# Antibody variants against a glutaredoxin domain-containing protein

Target sequence: MKVTIYTTKTCGYCKATKEFFTEHDVPFTEIDVSNDQAQARAMIERSGQMGVPVILVEKKPNEQMIIGYDREALATALDISL

Starting antibody Fv, with the heavy chain (HC) and light chain (LC) each numbered sequentially: VH: QVQLQESGPGLVKPSETLSLTCTVSGFSVNSFGHHWVRQAPGKGLEWLGVIFLNGFTSYNTPFTSRLTISVDTSKNQFSLKLSSVTAADTAVYYCARIFFDDNYHWGQGTLVTVSS VL: EIVLTQSPDFQSVTPKEKVTITCRASQSHFIEIHWYQQKPDQSPKLLIKHLSILASGIPSRFSGSGSGTDFTLTINSLEAEDAATYYCQQEHMLTLTFGQGTKLEIK

Co-folded model of the target and the binder:
């Protein structure tokens, strides 16, 4: 299982999402798009979403995209009991 | 210093096509989404649509049949065409960058009047 | 299709008073809202990003808060230059939505 989160420097829900991952011992890769035009474009093309956070959960062969700080969707995708 | 400047005719006849260009300086149109927003006299802000580097567009639902947004990267410009205009399309038109933390920049706006 | 509804539409206010403007979303949002200020005959200007973070150059008398579907913009000690129209704004998927606006005038 691989978890990627797209963020910006001032995004509060991004911080809340990373705290949620840490609290539940979920390893993740952060991609900060604040001043990274190529990564911002890649996020939009892959997710269809202009805002952050965008979370990609890869469980082969499947992948899920979670838009925003949605605790229920994150917990379901990560098999976490809240 | 990022600057956006709208240009185009200030008067358009009913049923014709409204055409505007936004010239961007201090930043490349290649980098983020570019928006058009309008404001009828005495009214609120109305989002029209956005274009991204790859040419992908998203339009506000009422405008999907009449609106075309395009980009010319060689001139660092993006453009709006709104077909079949009526008096209801009279507004100040803004081009804008509305994306990510430090990418909130607006042009000064240009008034377009639709009148016979 | 997200609708942002602001309250009040208009308010006449006295300098130095505290002003609160609300924005209500038609459904719960998982992406933070932003606030804009527009003075007469000027372009909109970003005021607050990501719910509560002041944009560059914005005075500390402005603050934002909220959660779920209910958000507020507060001006703690109104100044004459704060006479303007205020808009909340939200991104959802590939669309932007603005509230209808709240106009503040000085008594």
């Amino acid at each position: 299982m691989k978890v990627t989160i797209y963020t910006t420097k001032t995004c509060g829900y991004c911080k809340a999402t990373k705290e949620f991952f840490t609290e539940h011992d979920v390893p993740f890769t952060e991609i900060d798009v604040s001043n990274d035009q190529a990564q911002a474009r890649a996020m939009i093309e892959r997710s269809g979403q202009m805002g952050v956070p965008v979370i990609l959960v890869e469980k082969k062969p499947n992948e899920q995209m979670i838009i925003g700080y949605d605790r229920e969707a994150l917990a379901t995708a990560l098999d976490i009991s809240l | 210093q990022v600057q956006l400047q709208e240009s185009g005719p200030g008067l358009v006849k009913p049923s014709e096509t409204l055409s505007l260009t936004c010239t961007v300086s201090g930043f490349s149109v290649n980098s983020f989404g570019h928006h058009w927003v309008r404001q009828a006299p005495g009214k609120g802000l109305e989002w029209l649509g956005v274009i991204f580097l790859n040419g992908f567009t998203s339009y506000n639902t009422p405008f999907t049949s009449r609106l075309t947004i395009s980009v010319d990267t060689s001139k660092n410009q993006f453009s709006l065409k709104l077909s079949s205009v009526t008096a209801a399309d009279t507004a100040v038109y803004y081009c804008a960058r509305i994306f990510f933390d430090d990418n909130y920049h607006w042009g000064q706006g240009t008034l377009v009047t639709v009148s016979s | 299709e997200i609708v942002l509804t602001q309250s009040p539409d208009f308010q006449s206010v006295t300098p130095k008073e505290k002003v609160t403007i609300t924005c209500r979303a038609s459904q719960s949002h998982f992406i933070e809202i932003h606030w804009y200020q527009q003075k007469p005959d000027q372009s909109p200007k970003l005021l607050i990003k990501h719910l509560s973070i002041l944009a560059s150059g914005i005075p500390s008398r402005f603050s934002g808060s909220g959660s779920g579907t209910d958000f507020t913009l507060t001006i703690n000690s109104l100044e004459a230059e704060d006479a303007a129209t205020y808009y909340c704004q939200q991104e959802h998927m590939l669309t932007l939505t603005f509230g209808q606006g709240t106009k503040l005038e000085i008594k």

All structures and binding effects described here come from computation, not experiment.

## Mutant 1

HC Phe99 rests against target Ile44, and HC Asp101 hydrogen-bonds to the target's Thr8–Thr10 loop. What follows from changing phenylalanine 99 to tyrosine and aspartate 101 to asparagine?

Predicted affinity decreases, so the starting design remains the current lead. No reliable binding pose emerges. The loop may prefer a charged hydrogen-bond acceptor, though the tyrosine hydroxyl could also be responsible.

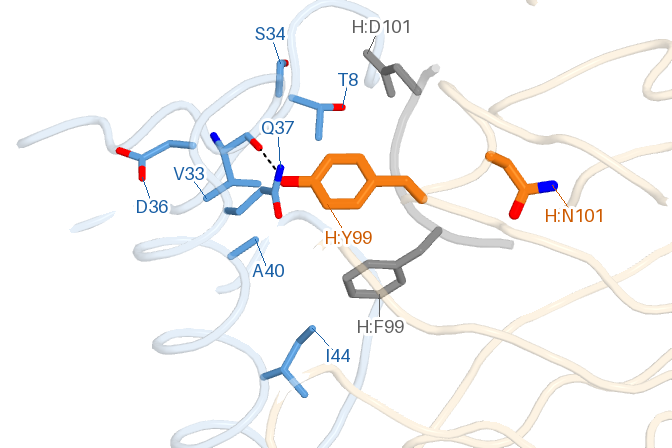
HC phenylalanine 99 to tyrosine and aspartate 101 to asparagine, with old side chains gray, new ones orange, and target residues including Thr8 and Ile44 blue. Only one of the repeated predictions is pictured each time, with dashes for its possible hydrogen bonds; a bond that most other predictions lack is treated as absent in the text.

## Mutant 2

HC Leu53 lies against target Arg41, while HC Phe56 has no steady contact. How do leucine 53 to glutamate and phenylalanine 56 to arginine fare?

They increase predicted affinity, and both enter the current lead. Glu53 keeps the packing and adds a salt bridge to Arg41, while Arg56 only grazes target Ile44 and Glu45. Charge pairing on this helix is the likelier cause, although neither change is tested alone.

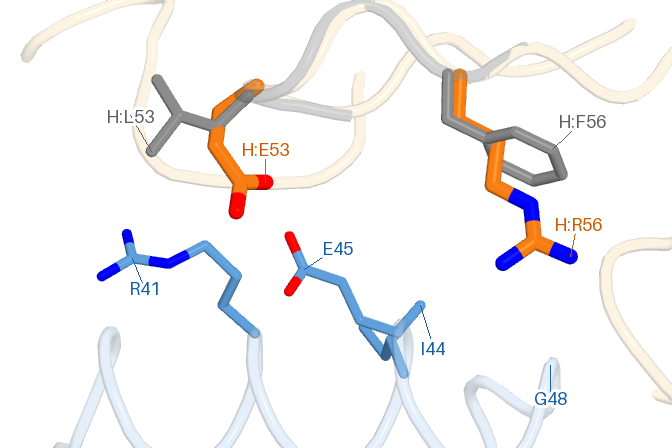
HC leucine 53 to glutamate and phenylalanine 56 to arginine, beside target Arg41, Ile44 and Glu45.

## Mutant 3

LC Ile53 touches target Thr10, and LC Leu96 touches target Met50. What if isoleucine 53 changes to valine and leucine 96 to glycine?

Predicted affinity decreases sharply, and the complex cannot be modelled with confidence. Both changes remove nonpolar surface, but glycine probably costs more, since it leaves no side chain to cover Met50 and makes the loop more flexible.

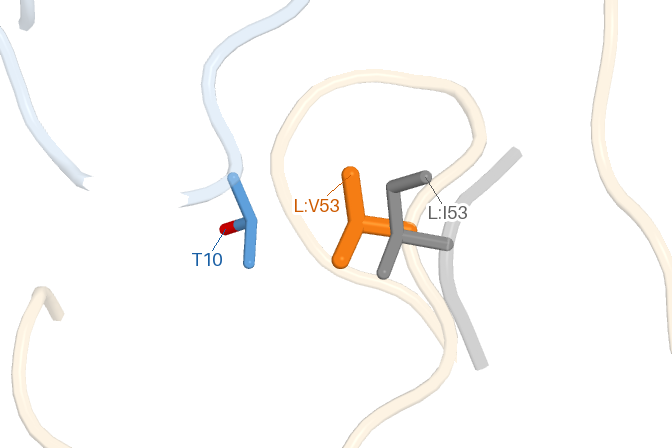
LC isoleucine 53 to valine near target Thr10, with the mutant overlaid on the earlier pose.

## Mutant 4

LC Phe30 covers target Gly68, Tyr69 and Asp70, pairing backbones with Tyr69. The backbone of LC Met93 hydrogen-bonds to target Gln49 and Met50. What do phenylalanine 30 to arginine and methionine 93 to valine do?

The pair decreases predicted affinity. Both positions keep their contacts, and HC Phe32 and Phe99 even gain some on the target helix, so the contacts do not explain the loss.

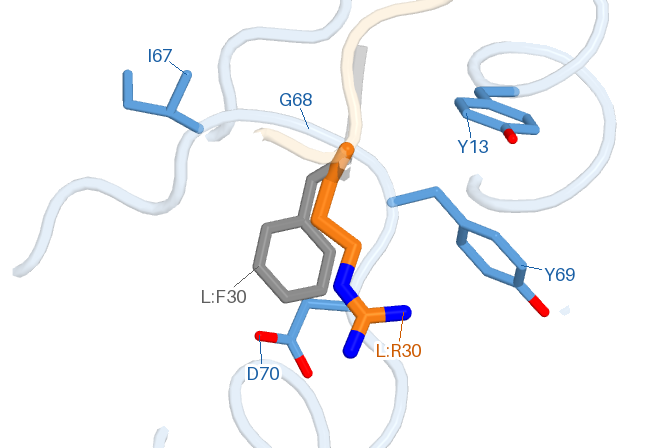
LC phenylalanine 30 to arginine, beside target Gly68, Tyr69 and Asp70.

## Mutant 5

HC Ser31 brushes target Gln37, and LC Glu91 sits against target Met50. What comes of changing serine 31 to glycine and glutamate 91 to leucine?

Predicted affinity decreases. Gly31 grazes target Gln37 and Arg41, and Leu91 stays on Met50, joined by LC Leu94. However, HC Asp101 loses its packing against target Thr10 and its hydrogen bonds to Ser34 and the Lys9 backbone. These indirect losses may outweigh the added packing.

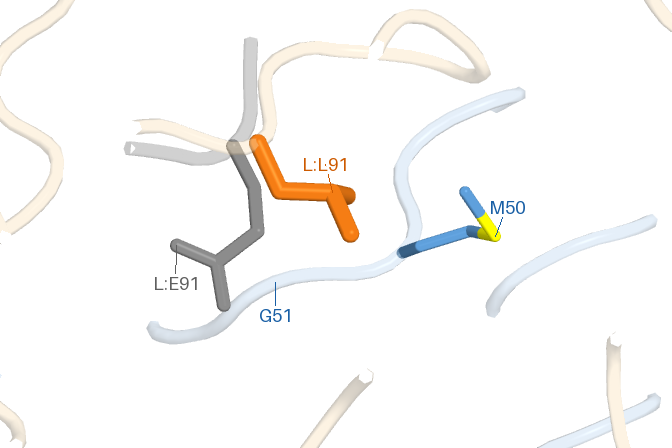
LC glutamate 91 to leucine, beside target Met50 and Gly51.

## Mutant 6

HC Arg56 skims target Ile44 and Glu45, and in the current lead HC Phe99 leans on target Ala40. What about arginine 56 to leucine with phenylalanine 99 to leucine?

The result is a decrease in predicted affinity. Leu56 just reaches Ile44, Leu99 makes no lasting contact, and HC Asp101 loses part of its hold on target Thr10. Leucine may be too small at 99 to reach the helix and brace its own loop.

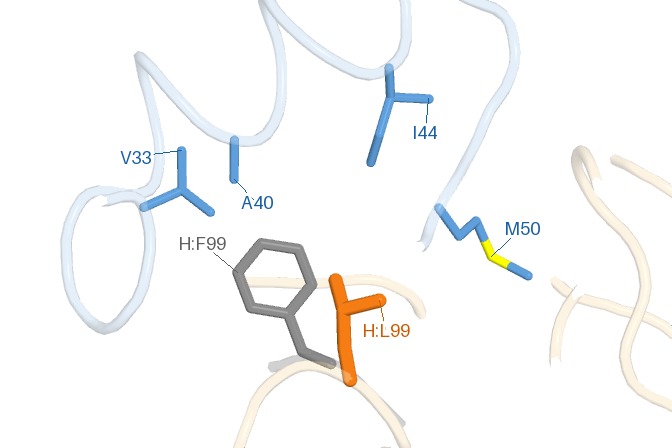
HC phenylalanine 99 to leucine, near target Ala40 and Ile44.

## Mutant 7

LC Phe30 spans target Gly68–Asp70, and LC Met93 bonds through its backbone to target Gln49 and Met50. What happens with phenylalanine 30 to valine and methionine 93 to isoleucine?

A large decrease in predicted affinity follows, with no dependable pose. Valine lacks the ring's broad surface, and both new side chains branch next to the backbone, which could disturb its hydrogen bonds to the target.

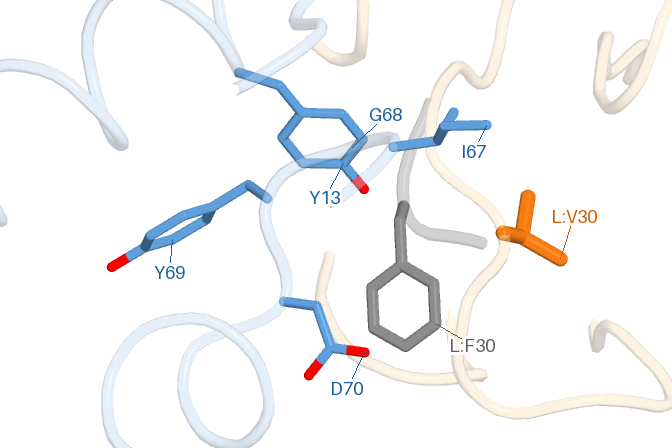
LC phenylalanine 30 to valine, near target Gly68, Tyr69 and Asp70.

## Mutant 8

HC Phe99 meets target Ala40, while HC Asp101 hydrogen-bonds to target Thr8, Lys9, Thr10 and Ser34. How does the design respond to phenylalanine 99 to leucine and aspartate 101 to glycine?

Its predicted affinity decreases. Leu99 only brushes Ser34, and Gly101 has no stable contact. HC Asp102 takes over bonds to Thr8 and Thr10, and HC Phe32 reaches Ala40, but these substitutes apparently compensate only in part.

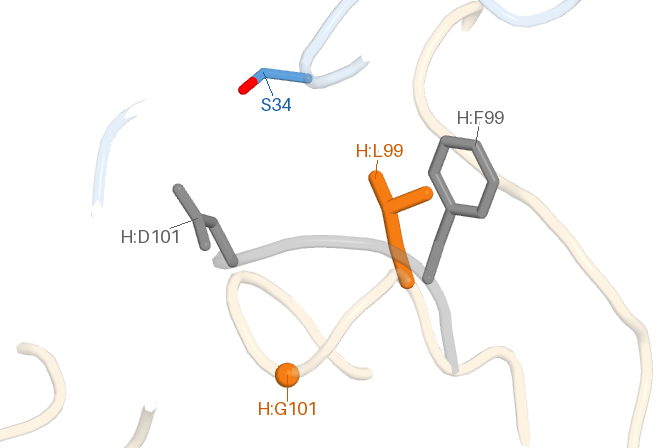
HC aspartate 101 to glycine and phenylalanine 99 to leucine near target Ser34, with the old binder overlaid on the new pose.

## Mutant 9

LC Phe30 lies over target Gly68–Asp70, and LC Glu32 hydrogen-bonds to the backbone of target Gly12 and Tyr13. What is the effect of phenylalanine 30 to serine and glutamate 32 to phenylalanine?

Predicted affinity decreases steeply, and the antibody's placement is uncertain. Gly12 and Tyr13 begin a helix, where exposed backbone NH groups suit a carboxylate. Phenylalanine cannot replace those bonds, and serine probably gives up much of the packing at 30.

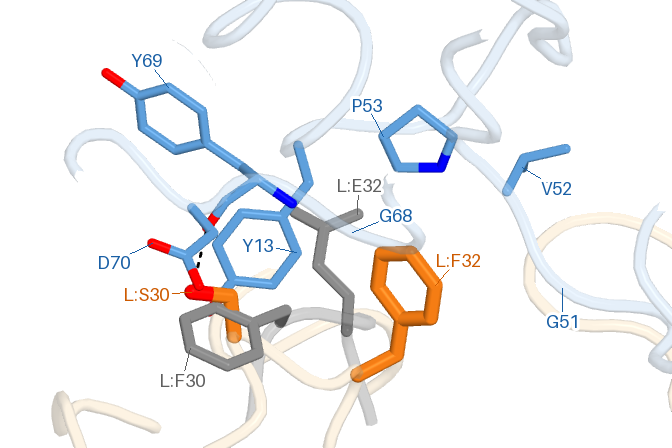
LC phenylalanine 30 to serine and glutamate 32 to phenylalanine, near target Tyr13, Val52 and Tyr69.

## Mutant 10

HC His35 contacts target Met50, and LC Ile31 nestles against target Gly51, Val52 and Ile67. What if histidine 35 changes to tryptophan and isoleucine 31 to histidine?

Predicted affinity decreases greatly, with no trustworthy pose to inspect. Tryptophan may crowd Met50, and a polar histidine may fit the nonpolar patch poorly.

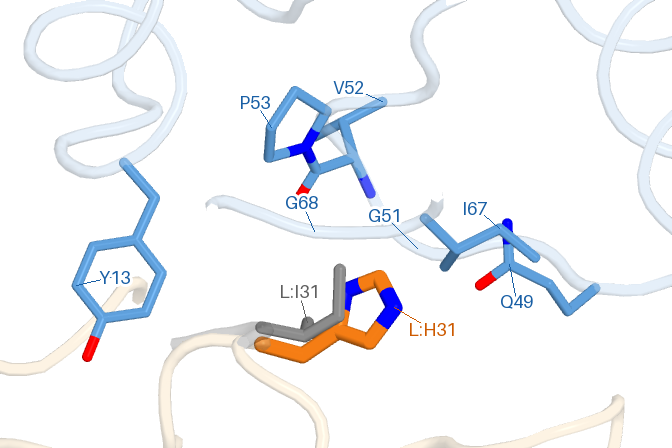
LC isoleucine 31 to histidine, near target Gly51, Val52 and Ile67.

## Mutant 11

HC Phe100 sits among target Thr8, Val33, Ala40, Met43 and Met50–Val52, and LC Glu91 also touches Met50. How do phenylalanine 100 to tyrosine and glutamate 91 to leucine fare?

Together they strongly decrease predicted affinity and leave the pose unresolved. Leu91 accompanies a milder loss in mutant 5, so suspicion falls on the tyrosine, whose hydroxyl would be costly to bury in this largely nonpolar pocket.

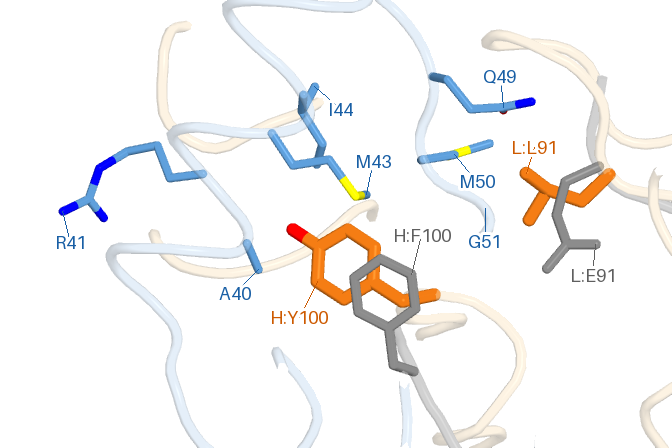
HC phenylalanine 100 to tyrosine and LC glutamate 91 to leucine, near target Ala40, Met43 and Met50.

## Mutant 12

HC Ser31 lightly touches target Gln37, and LC Glu32 caps the target helix at Gly12 and Tyr13. What do serine 31 to methionine and glutamate 32 to aspartate bring?

There is a large decrease in predicted affinity, and no convincing pose. Aspartate keeps the charge but is one carbon shorter, so it may not reach the helix backbone. The bulkier methionine could also contribute.

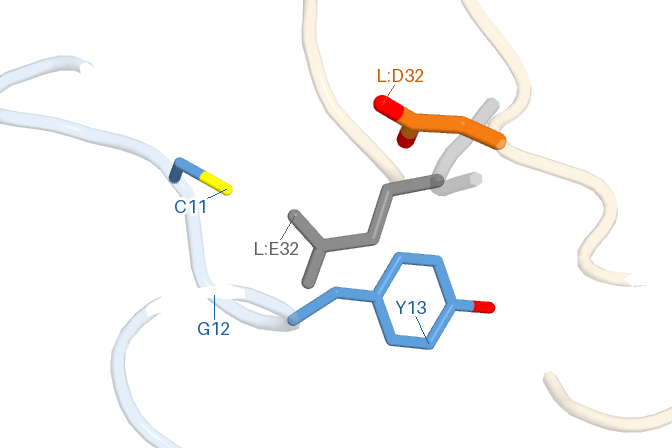
LC glutamate 32 to aspartate, near target Cys11, Gly12 and Tyr13.

## Mutant 13

HC Asp101 bonds to target Thr8–Thr10 and Ser34, while LC Phe30 rests on target Gly68–Asp70. What follows from aspartate 101 to isoleucine and phenylalanine 30 to serine?

Predicted affinity decreases sharply, and the binding geometry is unclear. Isoleucine's side chain cannot hydrogen-bond and serine offers little packing surface, so two separate anchors probably suffer at once.

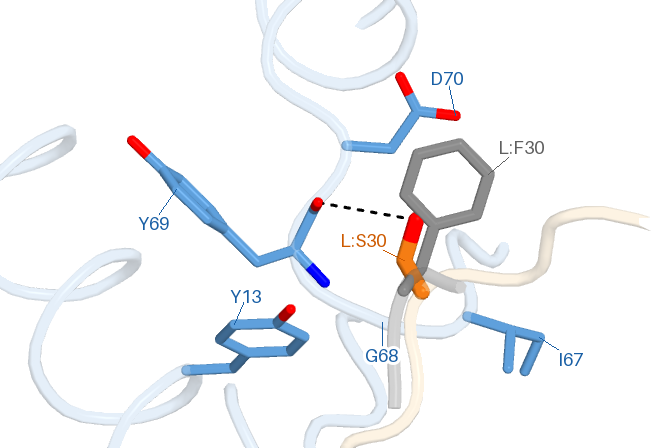
LC phenylalanine 30 to serine, near target Gly68, Tyr69 and Asp70.

## Mutant 14

LC Glu91 adjoins target Met50, and the LC Met93 backbone bonds to target Gln49 and Met50. What about glutamate 91 to valine with methionine 93 to lysine?

Predicted affinity increases, and both changes join the current lead. Both positions keep their contacts, and LC Leu94 now also touches Met50, although HC Glu53 loses its packing against target Arg41. A compact nonpolar residue may suit Met50 better than a carboxylate. Still, both Leu91 mutants fare poorly, so nonpolar character alone is no guarantee, and lysine may share the credit.

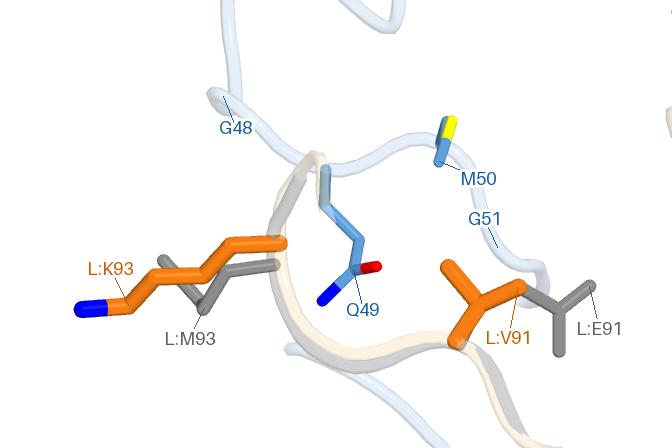
LC methionine 93 to lysine and glutamate 91 to valine, beside target Gln49 and Met50.

## Mutant 15

HC Phe100 now contacts target Thr8, Val33, Met43 and Val52, and LC Lys93 holds the backbone bonds to target Gln49 and Met50. What happens with phenylalanine 100 to valine and lysine 93 to valine?

These changes decrease predicted affinity. Val100 reaches only Val33, and Val93 keeps only the Met50 bond. HC Asn54, Phe99 and Asp101 also lose interactions with target Glu45, Ile44 and Thr8, respectively. An underfilled pocket is a plausible cause, perhaps compounded by branching at 93.

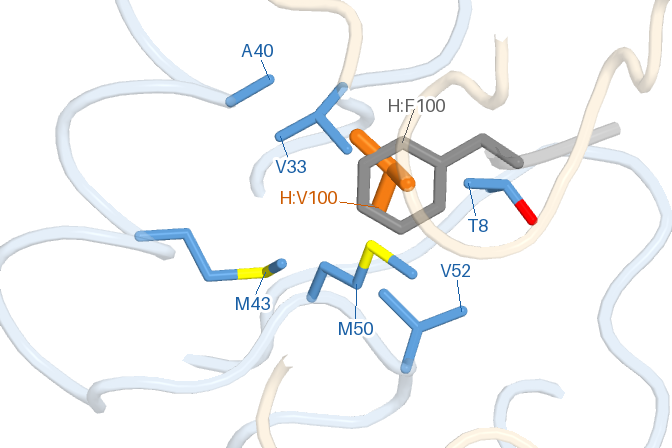
HC phenylalanine 100 to valine near target Val33, Met43 and Val52, with the old binder overlaid on the new pose.

## Mutant 16

HC Phe99 lies against target Ala40 and Ile44, while LC His29 scarcely reaches target Tyr13. What comes of phenylalanine 99 to tryptophan and histidine 29 to phenylalanine?

Predicted affinity increases, and the current lead takes both changes. Trp99 touches the same two residues, and Phe29 has no steady target contact. With no new partners, the contacts leave the gain unexplained, though the larger ring may cover the helix more fully.

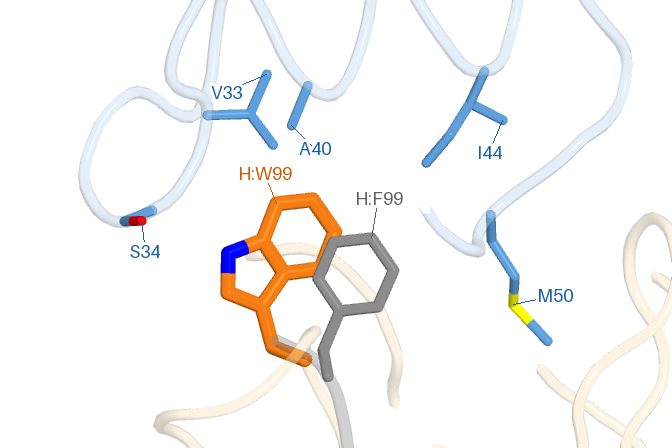
HC phenylalanine 99 to tryptophan, beside target Ala40 and Ile44.

## What does this target want from a binder?

Mutant 16 is the best design overall, with predicted affinity far above the start. It carries HC Glu53, Arg56 and Trp99, and LC Phe29, Val91 and Lys93.

Final sequence: VH: QVQLQESGPGLVKPSETLSLTCTVSGFSVNSFGHHWVRQAPGKGLEWLGVIFENGRTSYNTPFTSRLTISVDTSKNQFSLKLSSVTAADTAVYYCARIWFDDNYHWGQGTLVTVSS VL: EIVLTQSPDFQSVTPKEKVTITCRASQSFFIEIHWYQQKPDQSPKLLIKHLSILASGIPSRFSGSGSGTDFTLTINSLEAEDAATYYCQQVHKLTLTFGQGTKLEIK

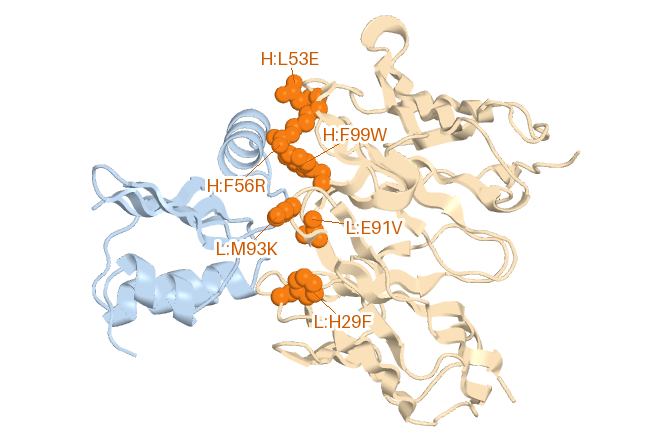
The final complex, with the target pale blue, the binder pale orange, and side chains that differ from the start as orange spheres.

Because the changes come in pairs, preferences at single positions are inferences. The predictions favor aromatic rings at three sites: phenylalanine at HC 100 in the pocket around target Val33 and Val52, tryptophan at HC 99 against target Ala40 and Ile44, and phenylalanine at LC 30 over target Gly68–Asp70. They also favor nonpolar cover for target Met50 from HC Phe52 and LC Val91, Leu94 and Leu96, with LC Ile31 against target Val52 and Ile67.

Around this core, they favor well-placed carboxylates: HC Asp101 at target Thr8 and Thr10, LC Glu32 at the backbone of target Gly12 and Tyr13, and HC Glu53 opposite target Arg41. LC 93 engages the target through its backbone, and the leading designs carry an unbranched side chain there.

The predictions argue against shrinking the aromatic anchors or LC Leu96, adding polar groups at HC 100 or LC 31, placing valine or isoleucine at LC 93, removing the charge at HC 101, and shortening or replacing LC Glu32.